Mutating a nanobody against a 3-keto-disaccharide hydrolase domain-containing protein

The target was a 3-keto-disaccharide hydrolase domain-containing protein from an unclassified Planctomycetota bacterium.

Target sequence: MPKDFSNQLTGKGSLGEWEVIKDDTAPSIPNVIAQTSQEYFGYHFSMAVNEKEIYDDFELAVKFKGVKGREDQGGGPVWRYQDADNYYIARANPLENNFRVYKVVNGNRLQMDSARLNVNGNEWHTIKIIARKVQIQCFYDGQPCLDVSDGTFQKGKIGLWTKADAVTYFDDLEVRPIE

Starting nanobody, numbered sequentially: QVQLVESGGGPVEAGGSLRLSCAASGRTFLGLTMAWFRQAPGKEREFLSVLSDDSRTPSIADSVKGRFTMSRDPAKITVYLQMNGLKPEDTAVYYCAATEGDNWRLFGLPSFYDDWGQGTQVTVSS

Folding the sequences together gives this model.
Amino acid sequence: MPKDFSNQLTGKGSLGEWEVIKDDTAPSIPNVIAQTSQEYFGYHFSMAVNEKEIYDDFELAVKFKGVKGREDQGGGPVWRYQDADNYYIARANPLENNFRVYKVVNGNRLQMDSARLNVNGNEWHTIKIIARKVQIQCFYDGQPCLDVSDGTFQKGKIGLWTKADAVTYFDDLEVRPIE
Amino acid sequence: QVQLVESGGGPVEAGGSLRLSCAASGRTFLGLTMAWFRQAPGKEREFLSVLSDDSRTPSIADSVKGRFTMSRDPAKITVYLQMNGLKPEDTAVYYCAATEGDNWRLFGLPSFYDDWGQGTQVTVSS
Repeated sequence: MPKDFSNQLTGKGSLGEWEVIKDDTAPSIPNVIAQTSQEYFGYHFSMAVNEKEIYDDFELAVKFKGVKGREDQGGGPVWRYQDADNYYIARANPLENNFRVYKVVNGNRLQMDSARLNVNGNEWHTIKIIARKVQIQCFYDGQPCLDVSDGTFQKGKIGLWTKADAVTYFDDLEVRPIE
Repeated sequence: QVQLVESGGGPVEAGGSLRLSCAASGRTFLGLTMAWFRQAPGKEREFLSVLSDDSRTPSIADSVKGRFTMSRDPAKITVYLQMNGLKPEDTAVYYCAATEGDNWRLFGLPSFYDDWGQGTQVTVSS
């Protein structure tokens, strides 16, 4: 478990396995944060949540590599996390070739928008979120892809997210508050 | 609004098999959770199985696990219910249901689903 992060789960199954491991391909060599559990349930969202700070408006970025998984691959950042049943996520999925933004409200995951695009597995990609009040803008590898308006959550913690058996590496998780 | 049309029902002898289909049409969707329910005369709707939009493995009710399986076409607009080893107790109207939500605690509740098909009758004779 990375320092200052807690292990969290939405849905069925066991907590994920979040570790710091070495990867020669890492954007910031050598360490990555990895979710390595392959729990095989369709409604199973593993999270590593940073417990130190709460953010309202911000620019949030993370790099990820979708290593493997048969039920799911990929992942992305969590923001304005209240608890394991209430938060926003954006995730890129190599099996689906899409990039989507969701909210989870009382355990109910609702898709707010989706973009079709190539998401290559075993490669590093960047997801960036700009959140200003109700406006949420999502970028994939520097390209604006999703722009939604939602007022469900105003502030909360940030984290990392995977679904089901997705083994995913993360690096360069960064947040800058917007004043 | 989603329009759902079930097909494939009919009479079948005990021990037999049927494959039901449900085709979704209408406006463009942001992702559908699709489920099968059934309702025998005088009983409440019973949850059978569900597949959320980005899931590949269906959740199947314990009462039919091992006999019923659910699948979906690659375009994600048609779902199937394969029913094997049918018993007279499986006689019911079978319904397809859909919602944009995705919550495993609610999959078994008819009120979770926004759109419903007309149903298809399955009659299993002894």

All structures and changes in binding described here came from computation, not experiment.

Round 1 combined G101A, D102A and W104Y in CDR3, and the modelled interaction got weaker. The binder's Asp102 had formed a salt bridge with the target's Arg109. Alanine kept the backbone pairing with that arginine but had no charge to offer it, a plausible cost. The binder's Tyr104 added contact with target Lys12, while Ala101 stayed peripheral. The starting design remained the parent.

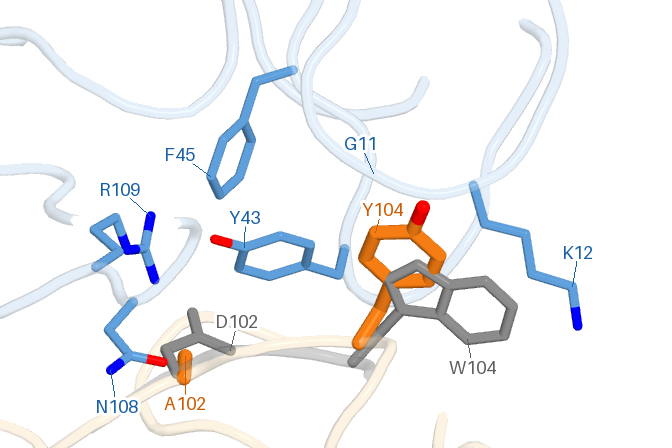
D102A and W104Y near target Lys12, Tyr43 and Arg109, with old side chains gray, new ones orange and target residues blue. Only one of the repeated predictions is pictured each time, with dashes for its possible hydrogen bonds; the description keeps to bonds found in a majority of the models.

Round 2 brought D53N, S55T and F112W, which scored far below the parent. The variant could not be placed reliably on the target. Neutralizing the binder's Asp53 removed the charge that had paired with target Arg100, and Ser55 had hydrogen-bonded to the backbone of target Gly42. Either change could have mattered.

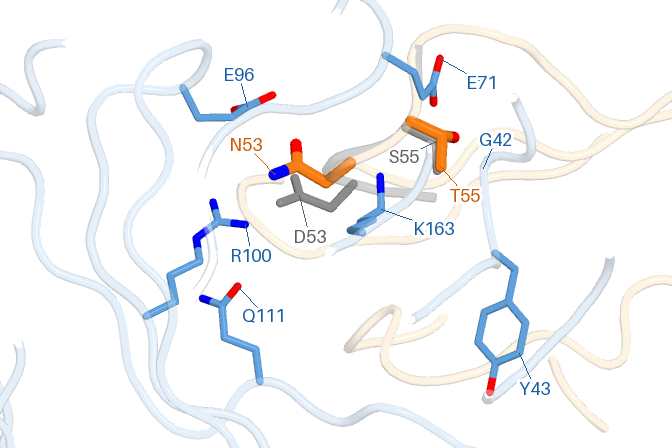
D53N and S55T laid onto the parent's pose, near target Gly42 and Arg100.

With G31K, R56K and D102G in round 3, the modelled interaction became much weaker, and no trustworthy arrangement emerged. The binder's Arg56 had rested against target Glu71 and Leu95, and lysine preserved its charge but not its hydrogen-bonding geometry. Glycine at 102 also gave up the acid facing target Arg109.

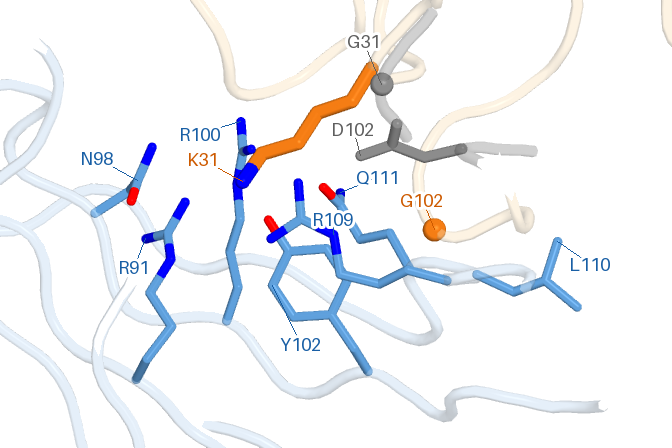
D102G and G31K overlaid on the parent's pose, with target Arg100, Arg109 and Gln111.

Round 4 tried G31K, R56F and D102Y and also fell far below the parent, with its placement uncertain. Aromatic rings could not recreate the binder's side-chain hydrogen bond to the target's Leu95 backbone or its salt bridge to Arg109, though the lysine may have contributed too.

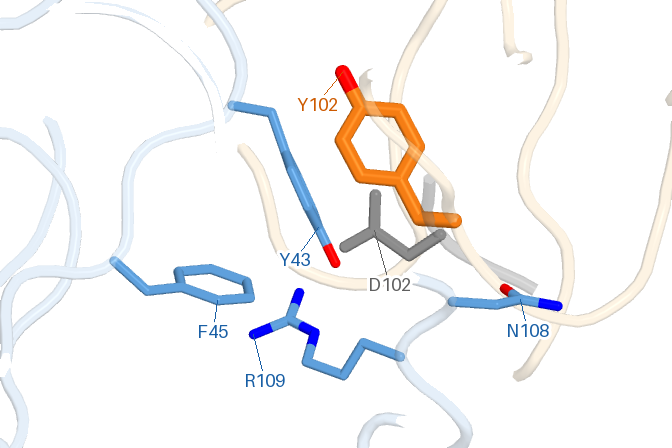
D102Y beside target Tyr43, Asn108 and Arg109.

Round 5 tested G31R alone, and the modelled interaction weakened. The binder's Gly31 had only grazed target Gln111, whereas arginine put a positive charge near target Arg100, suggesting repulsion. The binder also lost Leu30's backbone hydrogen bond to target Gln111 and Lys76's salt bridge to target Glu96.

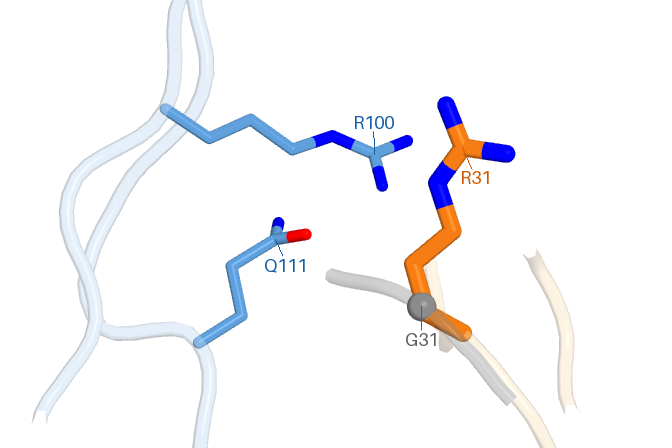
G31R near target Arg100 and Gln111.

D53Q, R56I and N103T, in round 6, scored well below the parent. No dependable complex was predicted, so the cause stayed open. The binder's acid facing target Arg100 was gone, as was Arg56, and a shorter, branched threonine replaced the Asn103 that had hydrogen-bonded to the backbone of target Asn106.

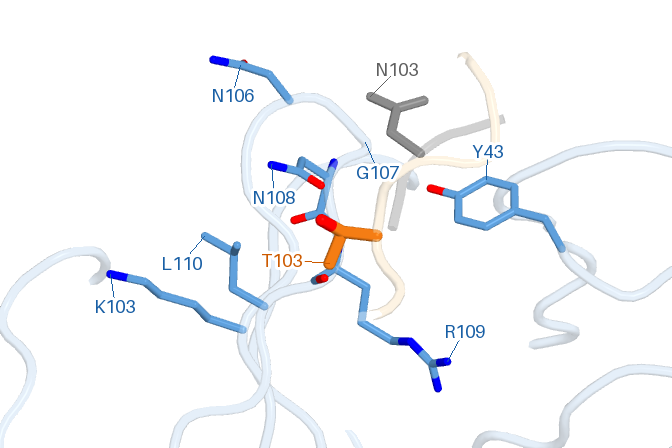
N103T superimposed on the parent's pose, beside target Asn106, Gly107 and Asn108.

Round 7 introduced D54S, T57Y and D102L, and the modelled interaction weakened sharply, leaving the binding position in doubt. The binder's Asp54 had sat among the target's Arg91, Arg109 and Lys163, so losing it along with Asp102 probably left that basic patch poorly matched. Tyrosine also replaced a small threonine that had hydrogen-bonded to target Tyr40 and Glu71.

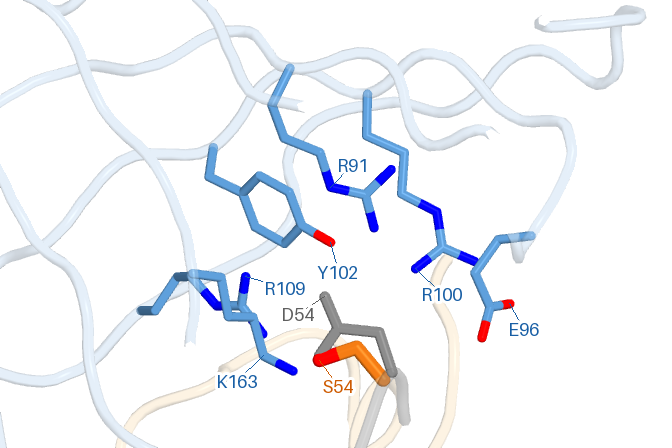
D54S placed on the parent's pose, among target Arg91, Arg109 and Lys163.

In round 8, R56A, D102N and F112Y landed far below the parent, again without a credible docking. Asparagine retained the shape of the binder's Asp102 but not its charge. Alanine simultaneously stripped away the Arg56 side chain, so the charge could not be singled out.

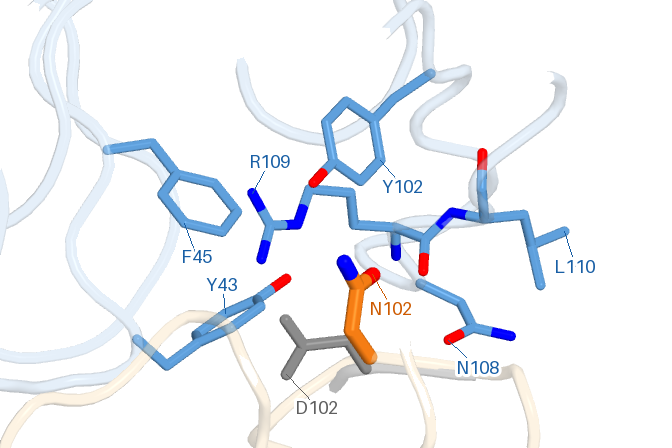
D102N next to target Tyr43, Asn108 and Arg109.

Round 9 made one CDR1 mutation, F29D, and the modelled interaction got stronger. The binder's Phe29 had made no lasting contact, and aspartate merely brushed target Gln111, while Leu30 lost its backbone hydrogen bond to that residue. The contacts did not explain the gain. This variant became the parent.

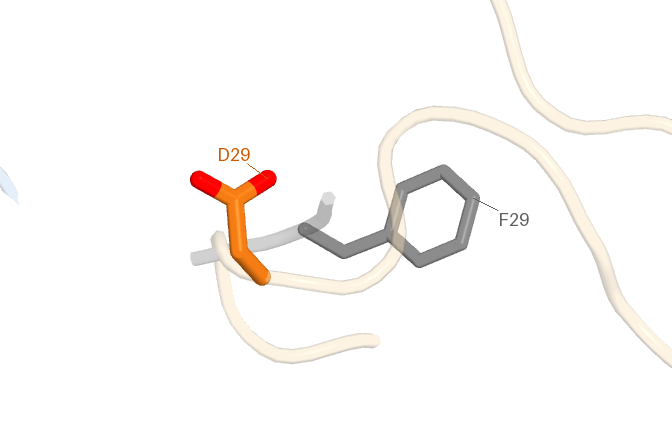
F29D, with no target residue close enough to be drawn.

N103L, alone in round 10, scored far below the new parent. Like the asparagine before it, the binder's leucine lay against target Gly107 and Asn108. It also reached target Tyr43, which the binder's Asp102 stopped touching. That exchange hardly accounted for so large a drop.

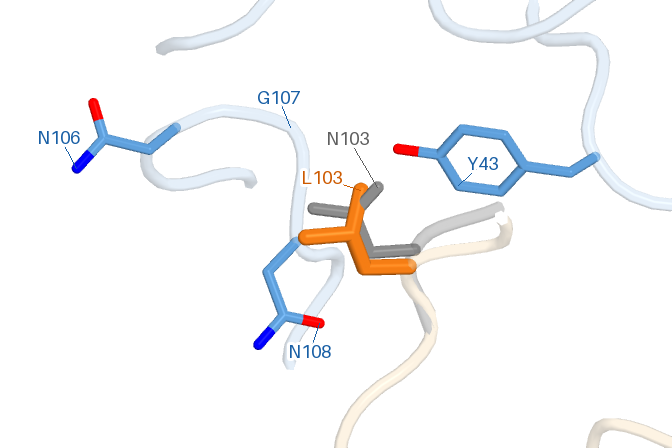
N103L with target Tyr43, Gly107 and Asn108.

Round 11 joined N103L to G31I and E100Q, and the modelled interaction strengthened. The pose shifted. The binder's Glu100 had been marginal, but Gln100 hydrogen-bonded to the backbone of target Gln111 through both its own backbone and its side chain. Leu103 lay against target Tyr43 and made a backbone hydrogen bond to Asn108, while Ile31 scarcely touched the target.

Elsewhere, the binder's Arg27 gained a salt bridge to target Asp113, and its Asp29, though close to that same acid, made a backbone hydrogen bond to Gln111. The binder's Asp54 lost its bridge to target Arg91. Since leucine alone had hurt, its effect apparently depended on the accompanying mutations and new pose. All three were carried forward.

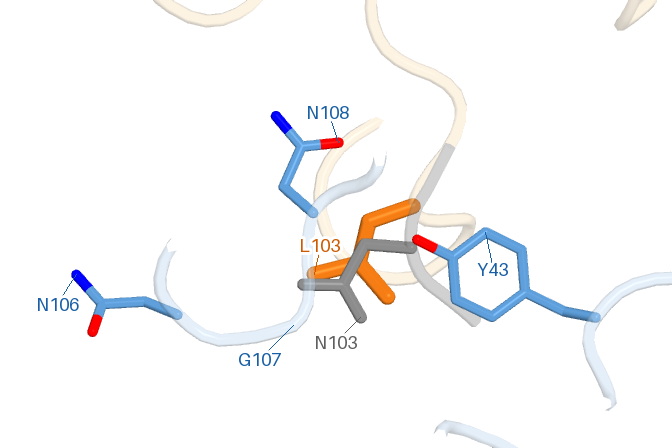
N103L alongside target Tyr43, Asn106 and Asn108.

Round 12 swapped in D29I, I31T and L103F, which scored far below the parent and yielded no convincing complex. Phenylalanine may have been too bulky where the binder's leucine fitted against target Tyr43 and Asn108, but undoing the helpful Asp29 was also a plausible cause.

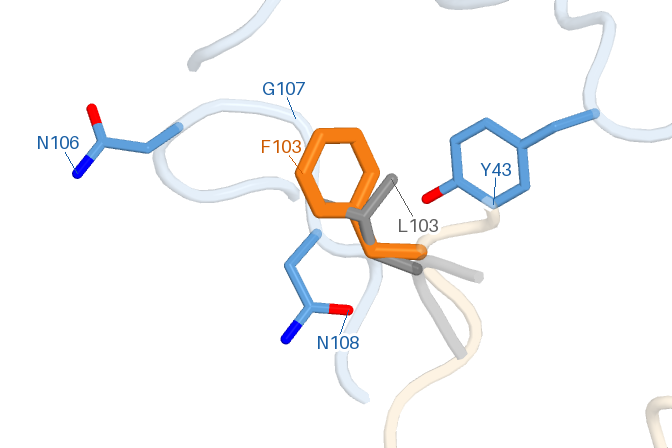
L103F near target Tyr43, Gly107 and Asn108.

After D53E, T57S and G101S in round 13, the modelled interaction grew stronger. The binder's Glu53 kept the salt bridge to target Arg100 and stayed near target Glu96. Position 57 had already lost steady contact, and serine did not restore it. The binder's Ser101 added a hydrogen bond to target Asn108 where glycine had hardly engaged, and its Asp29 made a backbone hydrogen bond to target Arg100 and left Asp113's vicinity. No single mutation could be credited, and this variant became the parent.

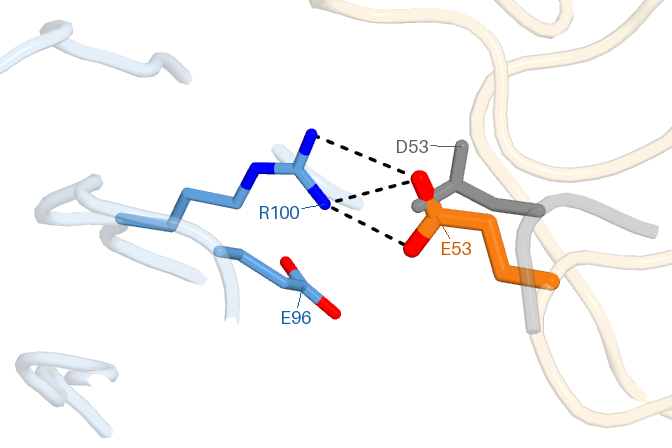
D53E with target Glu96 and Arg100.

Round 14, with D54E, D102S and L106N, came in far below the parent. The binder's Glu54 kept the bridge to target Lys163 and reached Arg109, while Ser102 retained backbone pairing with Arg109 but lost the salt bridge. The binder's Asn106 gave up a faint contact with target Asn108, Ser101 lost its hydrogen bond there, and Leu103 left target Tyr43 and Gly107. CDR3 seemed to have loosened.

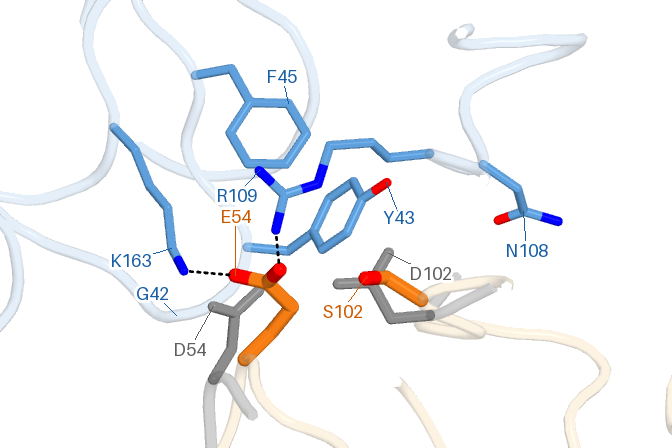
D54E and D102S near target Tyr43, Arg109 and Lys163.

Round 15 applied E53V, D54H and L106A, and the modelled interaction got much weaker, with no reliable placement. The binder had given up the CDR2 acids that paired with target Arg100 and Lys163, the likeliest explanation.

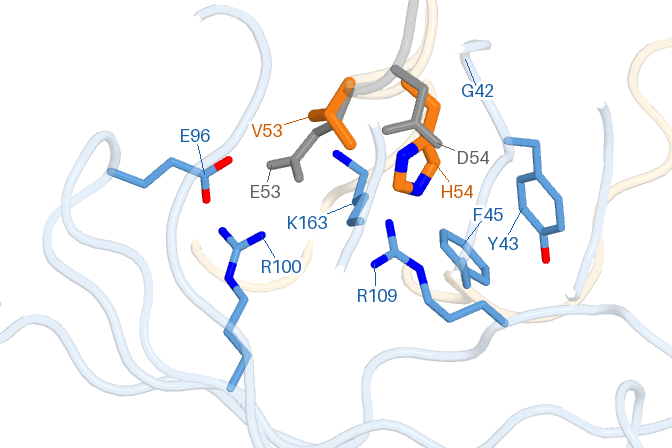
D54H and E53V set onto the parent's pose, near target Arg100 and Lys163.

The best design came from round 13. It scored far above the start, had a confidently predicted interface, and carried F29D, G31I, D53E, T57S, E100Q, G101S and N103L.

Final sequence: QVQLVESGGGPVEAGGSLRLSCAASGRTDLILTMAWFRQAPGKEREFLSVLSEDSRSPSIADSVKGRFTMSRDPAKITVYLQMNGLKPEDTAVYYCAATQSDLWRLFGLPSFYDDWGQGTQVTVSS

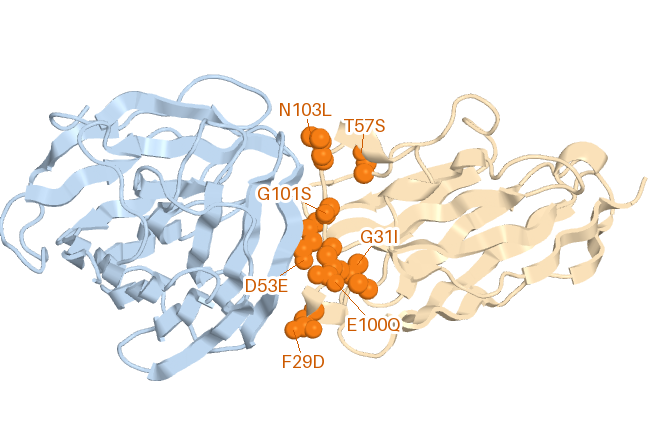
The final complex, with the target pale blue, the binder pale orange and mutated side chains as orange spheres.

The predictions favored acids at binder positions 53, 54 and 102, facing the target's Arg100, Lys163 and Arg109. Every variant that removed one scored lower, although each carried other mutations too. Aspartate at 29 helped on its own, for unclear reasons.

They also favored hydrogen bonding along the target's strand from Asn108 to Gln111, supplied by the binder's Ser101, Gln100 and the backbones of CDR1 and CDR3. The binder's Arg27 paired with target Asp113, and its Leu103 and Trp104 covered target Tyr43, though that leucine was favored only alongside Ile31 and Gln100. The main things to avoid, by these predictions, were a positive charge at binder position 31, near target Arg100, and neutral replacements for the acids facing the target's basic patch.